The starting design was an 89-residue minibinder that laid a four-stranded sheet against the helices and loops of a phage tail assembly protein from Francisella. All structures and binding outcomes described here came from computational prediction, not from measurement.

Target sequence: MNVEKIELRDEVELLDGKKTKTLELREPTRADLAAVHRVAKTDIAREDAMIIRLSGISQESLDNMPICDNNKVVYALEKMGAFDYDPKS

Starting design: NDDDAAELVKKVKLQVGNYYAMAEIVRSDGIYRIYAQAGSFQGKGRTRFSVSGDTIEDALRAARRTVREQLRDDPEYYNAFMAAIDALA

Backbone model:
């Protein structure tokens, strides 16, 4: 199983309370896709749910994440196939 | 019960020049979240963020602050996001 490591500019807090500047993203599964579809009703909200699910980042840290860090995370997840929609269509 | 659903309050999708922008307000558990994204139709990649607030006005204020503070050097993204946020209001 591959884990993508992303170096952030700013520190984040994980759901277990640990703080880190190295966010680890595990590979998504079909179960992960199904789970985010159950808890989030829009494509953009599903992306947040997937980021949290694959990295363990807290929602508060994600809400406060600098755009430069957020872009790194989104890019990595897009390459891993974690999002199942095309925002341009 | 895991069937508690976030409520989509409002959603917009628009185009500013060669950029698309989308934004939405979602209410869940007494908190309002704004999800926003924008990207170029001609390029790869996109920028997205989310913010929250206790009221719709608080969430909108947080969204505008994020754009002002983090995208001021990127006028095409800046204008696309502000147009979408203004349309949400």
């Amino acid at each position: 199983m591959n884990v993508e490591k992303i170096e952030l500019r700013d520190e984040v807090e994980l759901l277990d309370g640990k703080k880190t500047k190295t966010l680890e993203l595990r590979e998504p599964t079909r179960a992960d896709l199904a789970a985010v579809h159950r808890v989030a009703k829009t494509d953009i909200a599903r992306e947040d749910a997937m980021i949290i699910r694959l990295s363990g980042i807290s929602q508060e840290s994600l809400d406060n994440m600098p755009i430069c860090d957020n872009n790194k995370v989104v890019y990595a997840l897009e390459k891993m196939g974690a999002f199942d929609y095309d925002p341009k269509s | 019960n895991d069937d508690d659903a976030a409520e989509l309050v409002k959603k917009v999708k628009l185009q500013v020049g060669n950029y698309y922008a989308m934004a939405e307000i979602v209410r869940s558990d007494g908190i309002y979240r704004i999800y926003a994204q924008a990207g170029s139709f001609q390029g790869k990649g996109r920028t997205r963020f989310s913010v929250s607030g206790d009221t719709i006005e608080d969430a909108l204020r947080a969204a505008r602050r994020t754009v002002r503070e983090q995208l001021r050097d990127d006028p095409e993204y800046y204008n696309a996001f502000m147009a979408a946020i203004d349309a949400l209001a």

The binder's R46, R48 and R33 formed salt bridges with an acidic surface made of target E47, E78, D48 and D63. Binder E24 and Y35 rested against target I44, while binder F49, T66, Q70 and L71 gathered around target I67. The target's C-terminal tail, Y85 to S89, ran past binder K13, Y20, M22 and Q37. Every substitution below was made in the binder, and each variant was built on the best design so far.

The first variant was Q37M+G45P. Q37, on the third strand, had hydrogen-bonded to target Y85, and the loop residue G45 had no lasting contact. Predicted binding was about the same, and the starting design stayed. M37 lay against target I44 and P87, but backbone hydrogen bonds to target K88 were lost, so gains and losses may have cancelled.

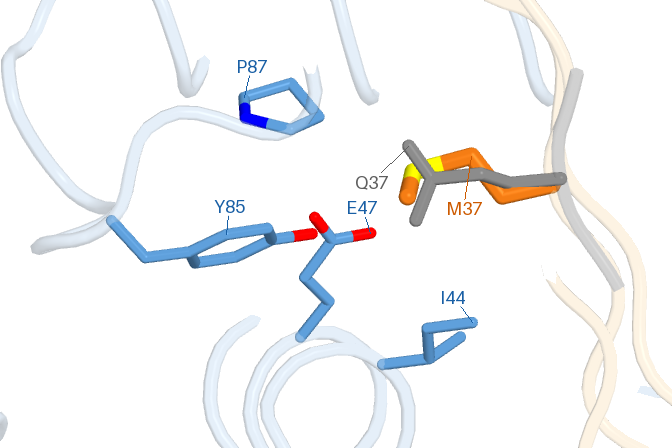
Q37M beside target I44, Y85 and P87, with the old side chain in gray, the new one in orange and target residues in blue. In every panel, a dashed line is a polar contact in that particular model; the text counts only contacts that most of the models share.

T47W replaced a fourth-strand threonine that hydrogen-bonded to target N71. The variant was level by the score and was not kept. The tryptophan leaned on target I67 and N71 without that bond, apparently an even trade of polar contact for packing.

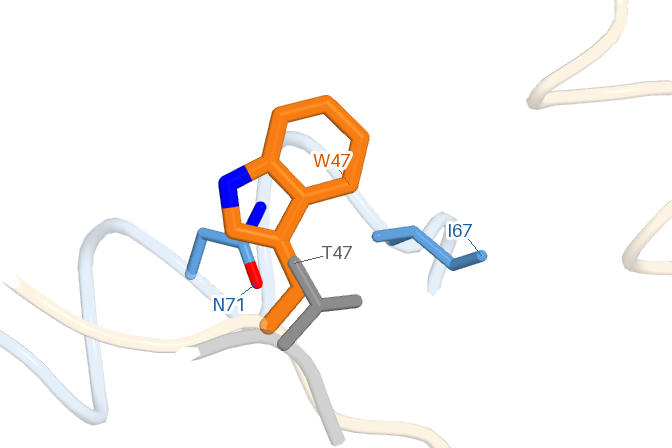
T47W with target I67 and N71.

A5M+R48E changed a loop alanine that grazed target K41 and the fourth-strand arginine that paired with target E47 and D48. It was predicted to bind worse and was dropped. The binder could not be placed reliably. A carboxylate facing those acids would probably be repelled, although R48E was not tested alone.

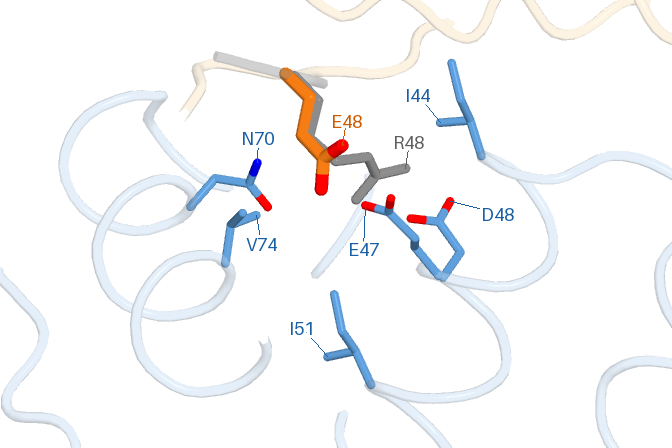
R48E among target E47, D48, I51 and V74.

E24S+S40E+R48M+F49Y altered the same arginine along with E24, which hydrogen-bonded to target T42, S40, whose backbone bonded to target K88, and F49, which touched target I67. This variant was far inferior by the score and was discarded. No dependable complex emerged. Methionine cannot form arginine's salt bridges, a plausible cause, but any of the substitutions could have contributed.

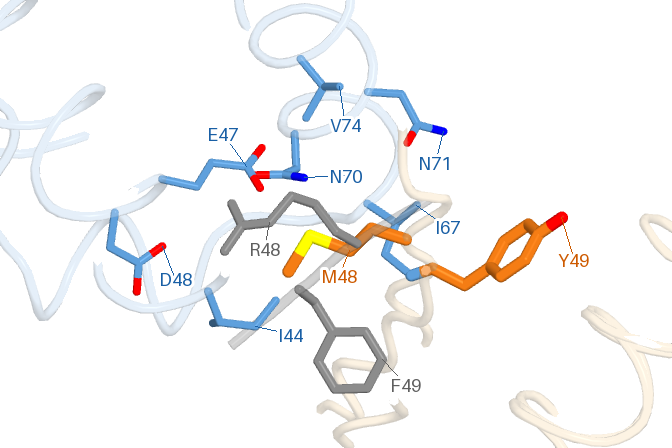
R48M and F49Y near target E47, D48 and I67.

T47S removed a methyl group from the threonine that touched and hydrogen-bonded to target N71. It was predicted to improve binding and became the best design so far. Serine kept the hydrogen bond, and the backbone of binder R48 also reached target N71, though binder Q37 let go of target Y85. The smaller side chain may have allowed the strand to settle more snugly against the target helix.

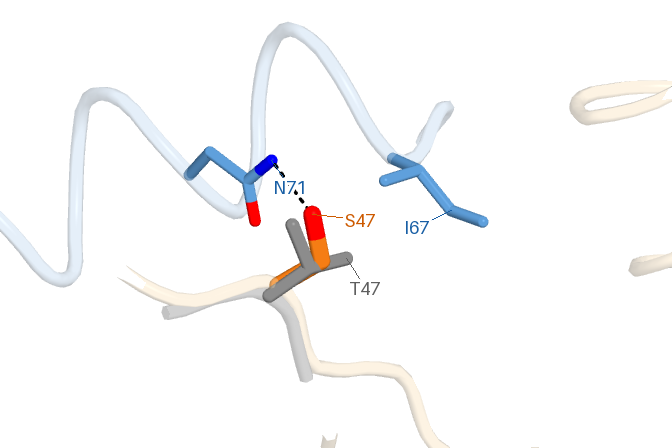
T47S alongside target I67 and N71.

In K13V+R46M, the first-strand lysine had bonded to the backbone of target S89, and the loop arginine had bridged target E47 and E78 while resting on target P87. Predicted binding was far worse, and the pair was rejected. The binder's position became uncertain. Both replacements removed positive charge next to an acidic target, and the loss of the salt bridges was a likely cost.

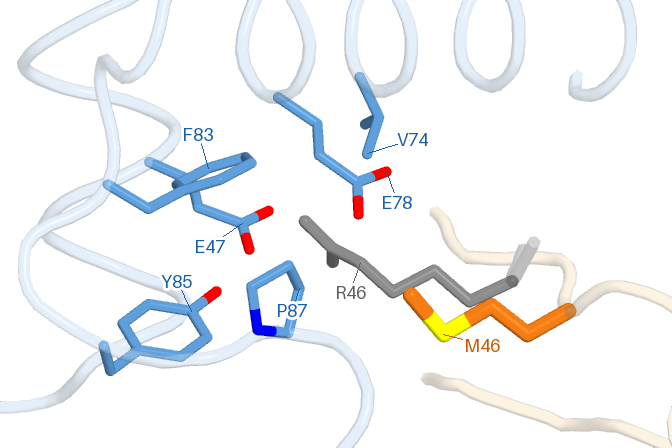
R46M with target E47, E78 and P87.

R46H+F49Y exchanged that same bridging arginine and added a hydroxyl to the phenylalanine against target I67. It was predicted to impair binding severely and was set aside. Again there was no trustworthy arrangement to inspect. Histidine is shorter than arginine and mostly uncharged, so it probably could not span the acids, though the tyrosine may have shared the blame.

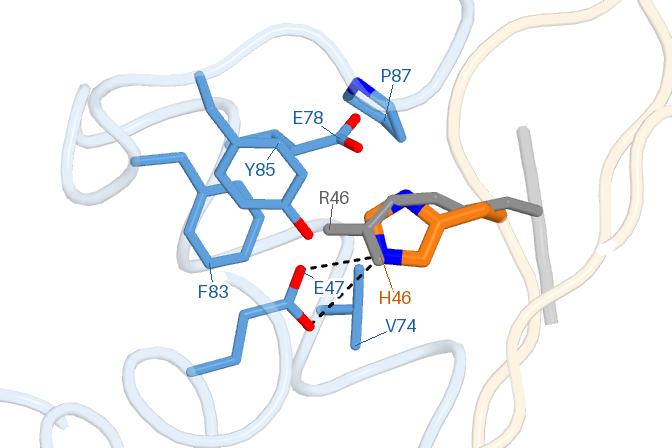
R46H near target E47, E78, F83 and Y85.

M22R+G45A changed a second-strand methionine lying on target P87 and a glycine that by then brushed target K88. The variant was superior by the score, and both substitutions were carried forward. R22 lay against target I44 and P87 and hydrogen-bonded to the backbone of target D86, P87 and S89, while A45 made no persistent contact. Binder Q37 also regained target Y85. Arginine suits exposed backbone carbonyls and may have secured the tail, but alanine could also have helped by stiffening the binder's loop.

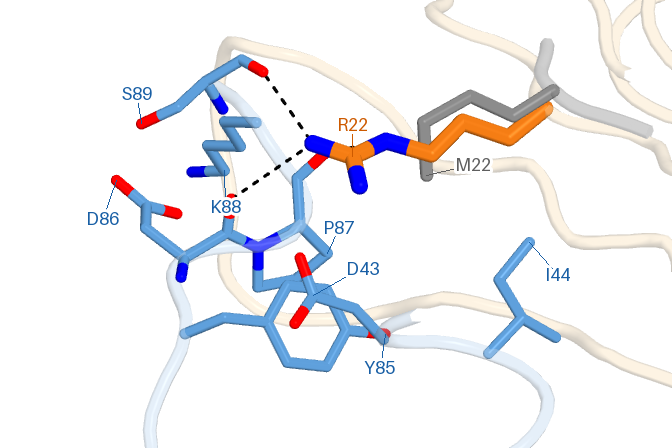
M22R beside target I44 and residues Y85 to S89.

N1D+R22M+E24D+S47V changed the free N-terminal residue, the arginine holding the target's tail, and the hydrogen-bond partners of target T42 and N71. It was predicted to bind far worse and went no further. The prediction did not settle on a credible placement. Methionine and valine lack the polar groups they replaced, and aspartate has less reach than glutamate, so several anchors may have failed together.

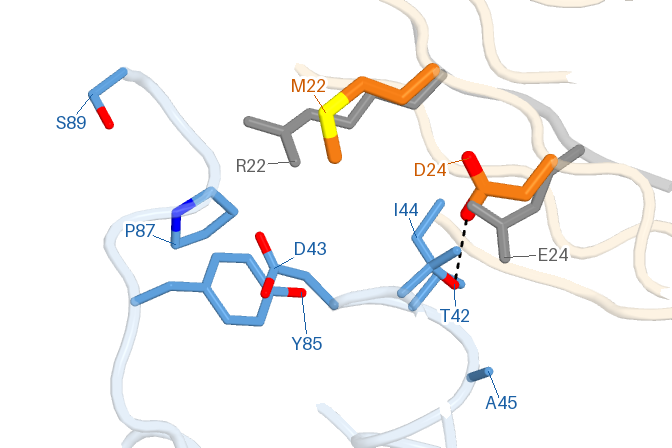
R22M and E24D with target T42, I44 and P87.

D2N neutralized a loop residue near the N-terminus that had no regular contact with the target. It made no real difference by the score and was not retained. The asparagine stayed clear of the target too, which probably explained the lack of effect.

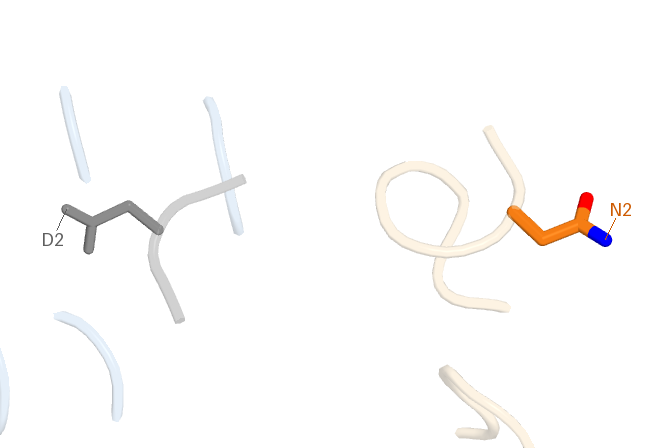
D2N, with the old binder superimposed on the new pose and no target residue near enough to draw.

D2N+Q37M combined that remote substitution with a change to the glutamine that now touched target I44 and bonded to target Y85. This pair was predicted to bind better and was adopted. M37 fitted against target I44 and P87. Since D2N alone had been neutral, this nonpolar packing was the likelier source of the gain. Q37M had brought no benefit earlier with G45P, so its value seemed to depend on the surrounding sequence.

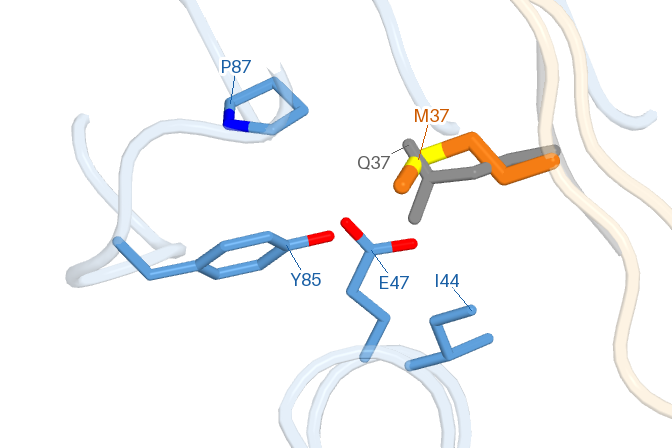
Q37M among target I44, E47, Y85 and P87.

A36F+F41L enlarged a third-strand alanine with no stable contact and trimmed a loop phenylalanine that lay against target K88. The result was inferior by the score and was not kept. F36 only skimmed target I44, and L41 retained a backbone hydrogen bond to target K88 but not the packing. Binder R22 also lost contacts with target I44, D86 and P87, suggesting a looser hold on the tail.

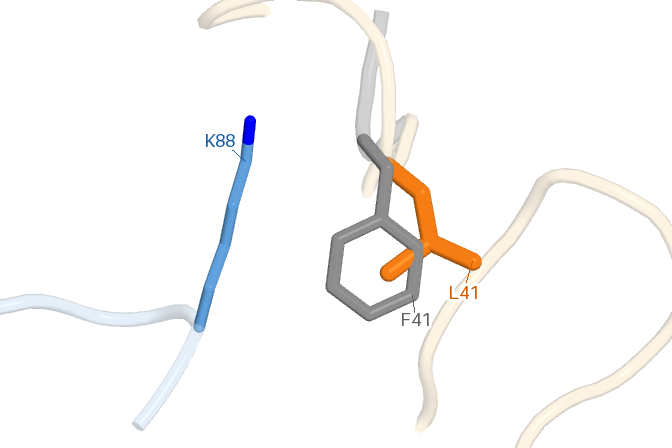
F41L next to target K88.

D4S+R22Y+M37Q+S52L replaced the tail-binding arginine, the methionine on target I44 and P87, and two residues, D4 and S52, in marginal contact with target R38 and D63 respectively. It was predicted to impair binding, so the best design so far stood. Y22 and Q37 both touched target I44, L52 met target D63, and S4 had no steady partner. The loss of arginine's hydrogen bonds to the tail was a plausible cause, as was placing leucine against a carboxylate.

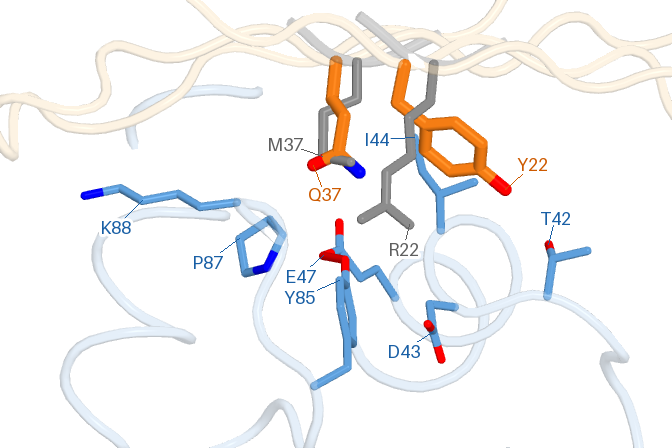
R22Y and M37Q near target I44, Y85 and P87.

E24L+S47Q changed the second-strand glutamate bonded to target T42 and the serine bonded to target N71. Binding was predicted to be much worse, and neither was retained. L24 still lay on target T42 and I44 but could not hydrogen-bond, whereas Q47 kept its bond and added packing on target I67 and N71. Binder R22 and F41 lost tail contacts. The missing bond at position 24 or the extra bulk at 47 may have shifted the sheet.

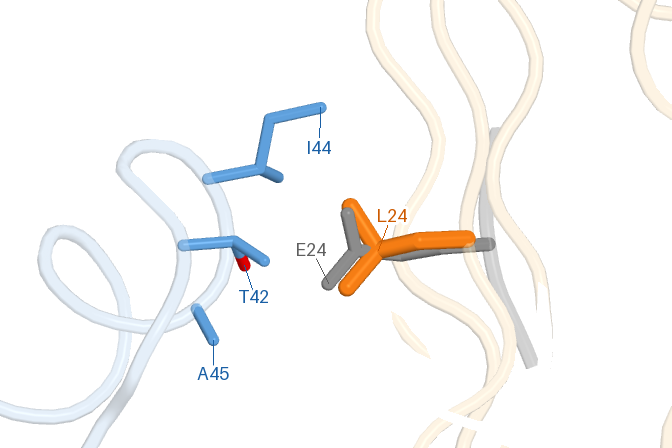
E24L with target T42, I44 and A45.

K11Q+A36F+M37N+S52K altered two strand residues without lasting contacts, K11 and A36, plus the methionine on target I44 and P87 and the serine at the edge of target D63. The variant was superior by the score, and all four were carried forward. K52 formed salt bridges with target E60 and D63, and N37 touched target I44 while hydrogen-bonding to target Y85. Q11 stayed off the interface and F36 hardly reached it. Another positive charge on the acidic surface was a reasonable explanation, but no substitution was isolated.

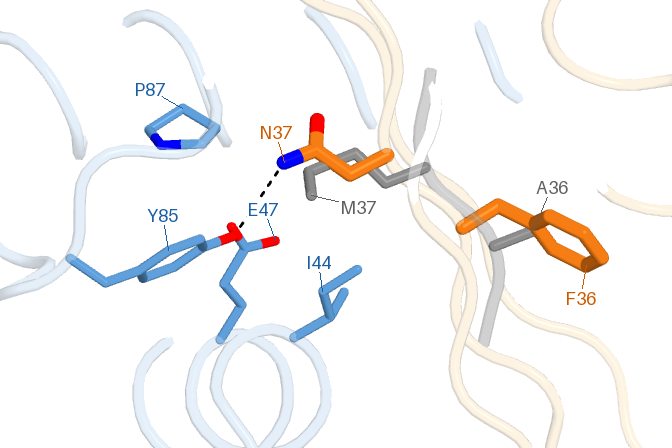
M37N and A36F beside target I44, E47, Y85 and P87.

Q70P replaced a glutamine in the binder's helix that rested on target P66 and I67 and bonded to the latter's backbone. It was predicted to bind far worse and was rejected. Proline made no sustained contact, binder T66 came away from target I67, and binder R48 lost hydrogen bonds to target N70 and N71. Besides lacking glutamine's side-chain amide, proline probably distorted this part of the helix.

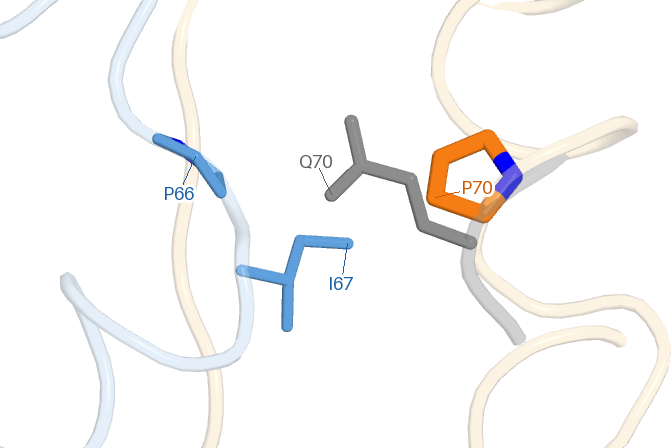
Q70P with target P66 and I67.

K13L+R22Y changed the lysine on target S89 and the arginine that now paired with target D43 and held target Y85, D86 and P87. The pair was far inferior by the score and was dropped. L13 lost touch with the target, and Y22 merely grazed target I44. As in earlier variants, the tail appeared to prefer long, positively charged hydrogen-bond donors.

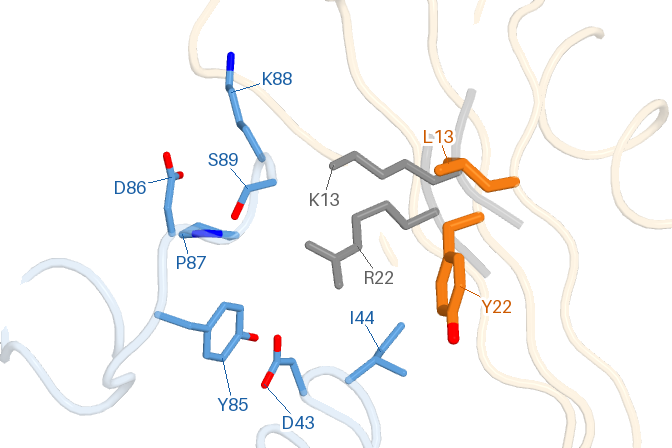
R22Y and K13L near target D43, I44 and residues Y85 to S89.

S40P+R68E involved a third-strand serine in faint contact with target K88 and a helix arginine with no steady partner on the target. It was predicted to impair binding and was not adopted. Neither new residue gained a contact, while binder F41 lost its packing on target K88 and binder R48 its backbone bond to target N71. The direct contacts did not explain the result, though backbone strain or added negative charge might have.

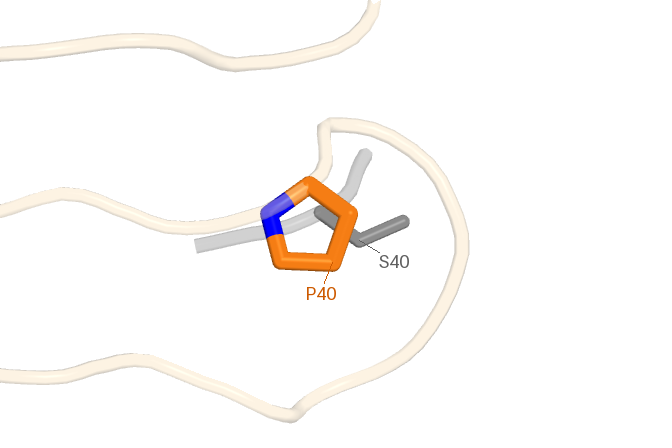
S40P, with no target residue close enough to be shown.

K13T+R33L+R46Y+R48Y replaced the lysine on target S89 and the arginines that paired with target D63, E47, E78 and D48. Predicted binding was far worse, and the variant was discarded. No reliable binding geometry was found. Stripping so much positive charge probably removed the match to the acidic surface, although the individual effects could not be separated.

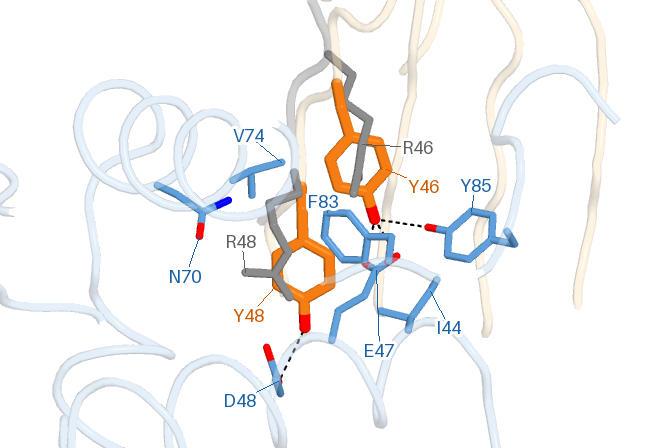
R48Y and R46Y among target E47, D48, V74 and Y85.

The best design overall was the one reached with K11Q+A36F+M37N+S52K, which differed from the start by D2N+K11Q+M22R+A36F+Q37N+G45A+T47S+S52K. It was predicted to bind far better than the starting design, and its interface was modelled with confidence.

Final design: NNDDAAELVKQVKLQVGNYYARAEIVRSDGIYRIYFNAGSFQGKARSRFSVKGDTIEDALRAARRTVREQLRDDPEYYNAFMAAIDALA

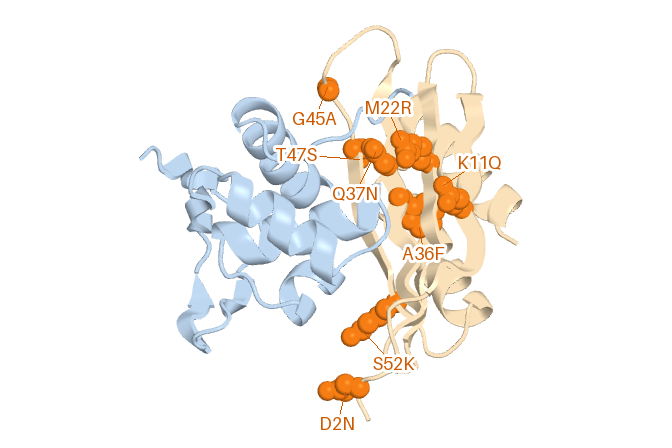
The whole final complex, with the target in pale blue, the binder in pale orange and side chains that differ from the start as orange spheres.

For this target, the predictions favored a sheet that presented long, basic side chains to the acidic helices: binder R46 to target E47 and E78, binder R48 to target E47 and D48, binder R33 to target D63, and binder K52 to target E60 and D63. They also favored holding the target's tail with binder R22 and K13, supported by F41 against target K88. Much of this evidence came from combined substitutions, so the pattern was firmer than the case for any single residue.

Around those charges, the preferred binder had glutamate at 24 to hydrogen-bond with target T42 and the adjoining backbone, and a small serine at 47 for target N71. Position 37 accepted either methionine or an amide near target I44 and Y85, depending on context. Binder Y35 covered target I44, and binder F49, T66, Q70 and L71 enclosed target I67. The predictions argued against neutralizing or reversing the basic interface residues, putting tyrosine at 22, shortening E24 or making it nonpolar, and placing proline at 70. Extra bulk at 47 added contacts without any predicted gain in binding.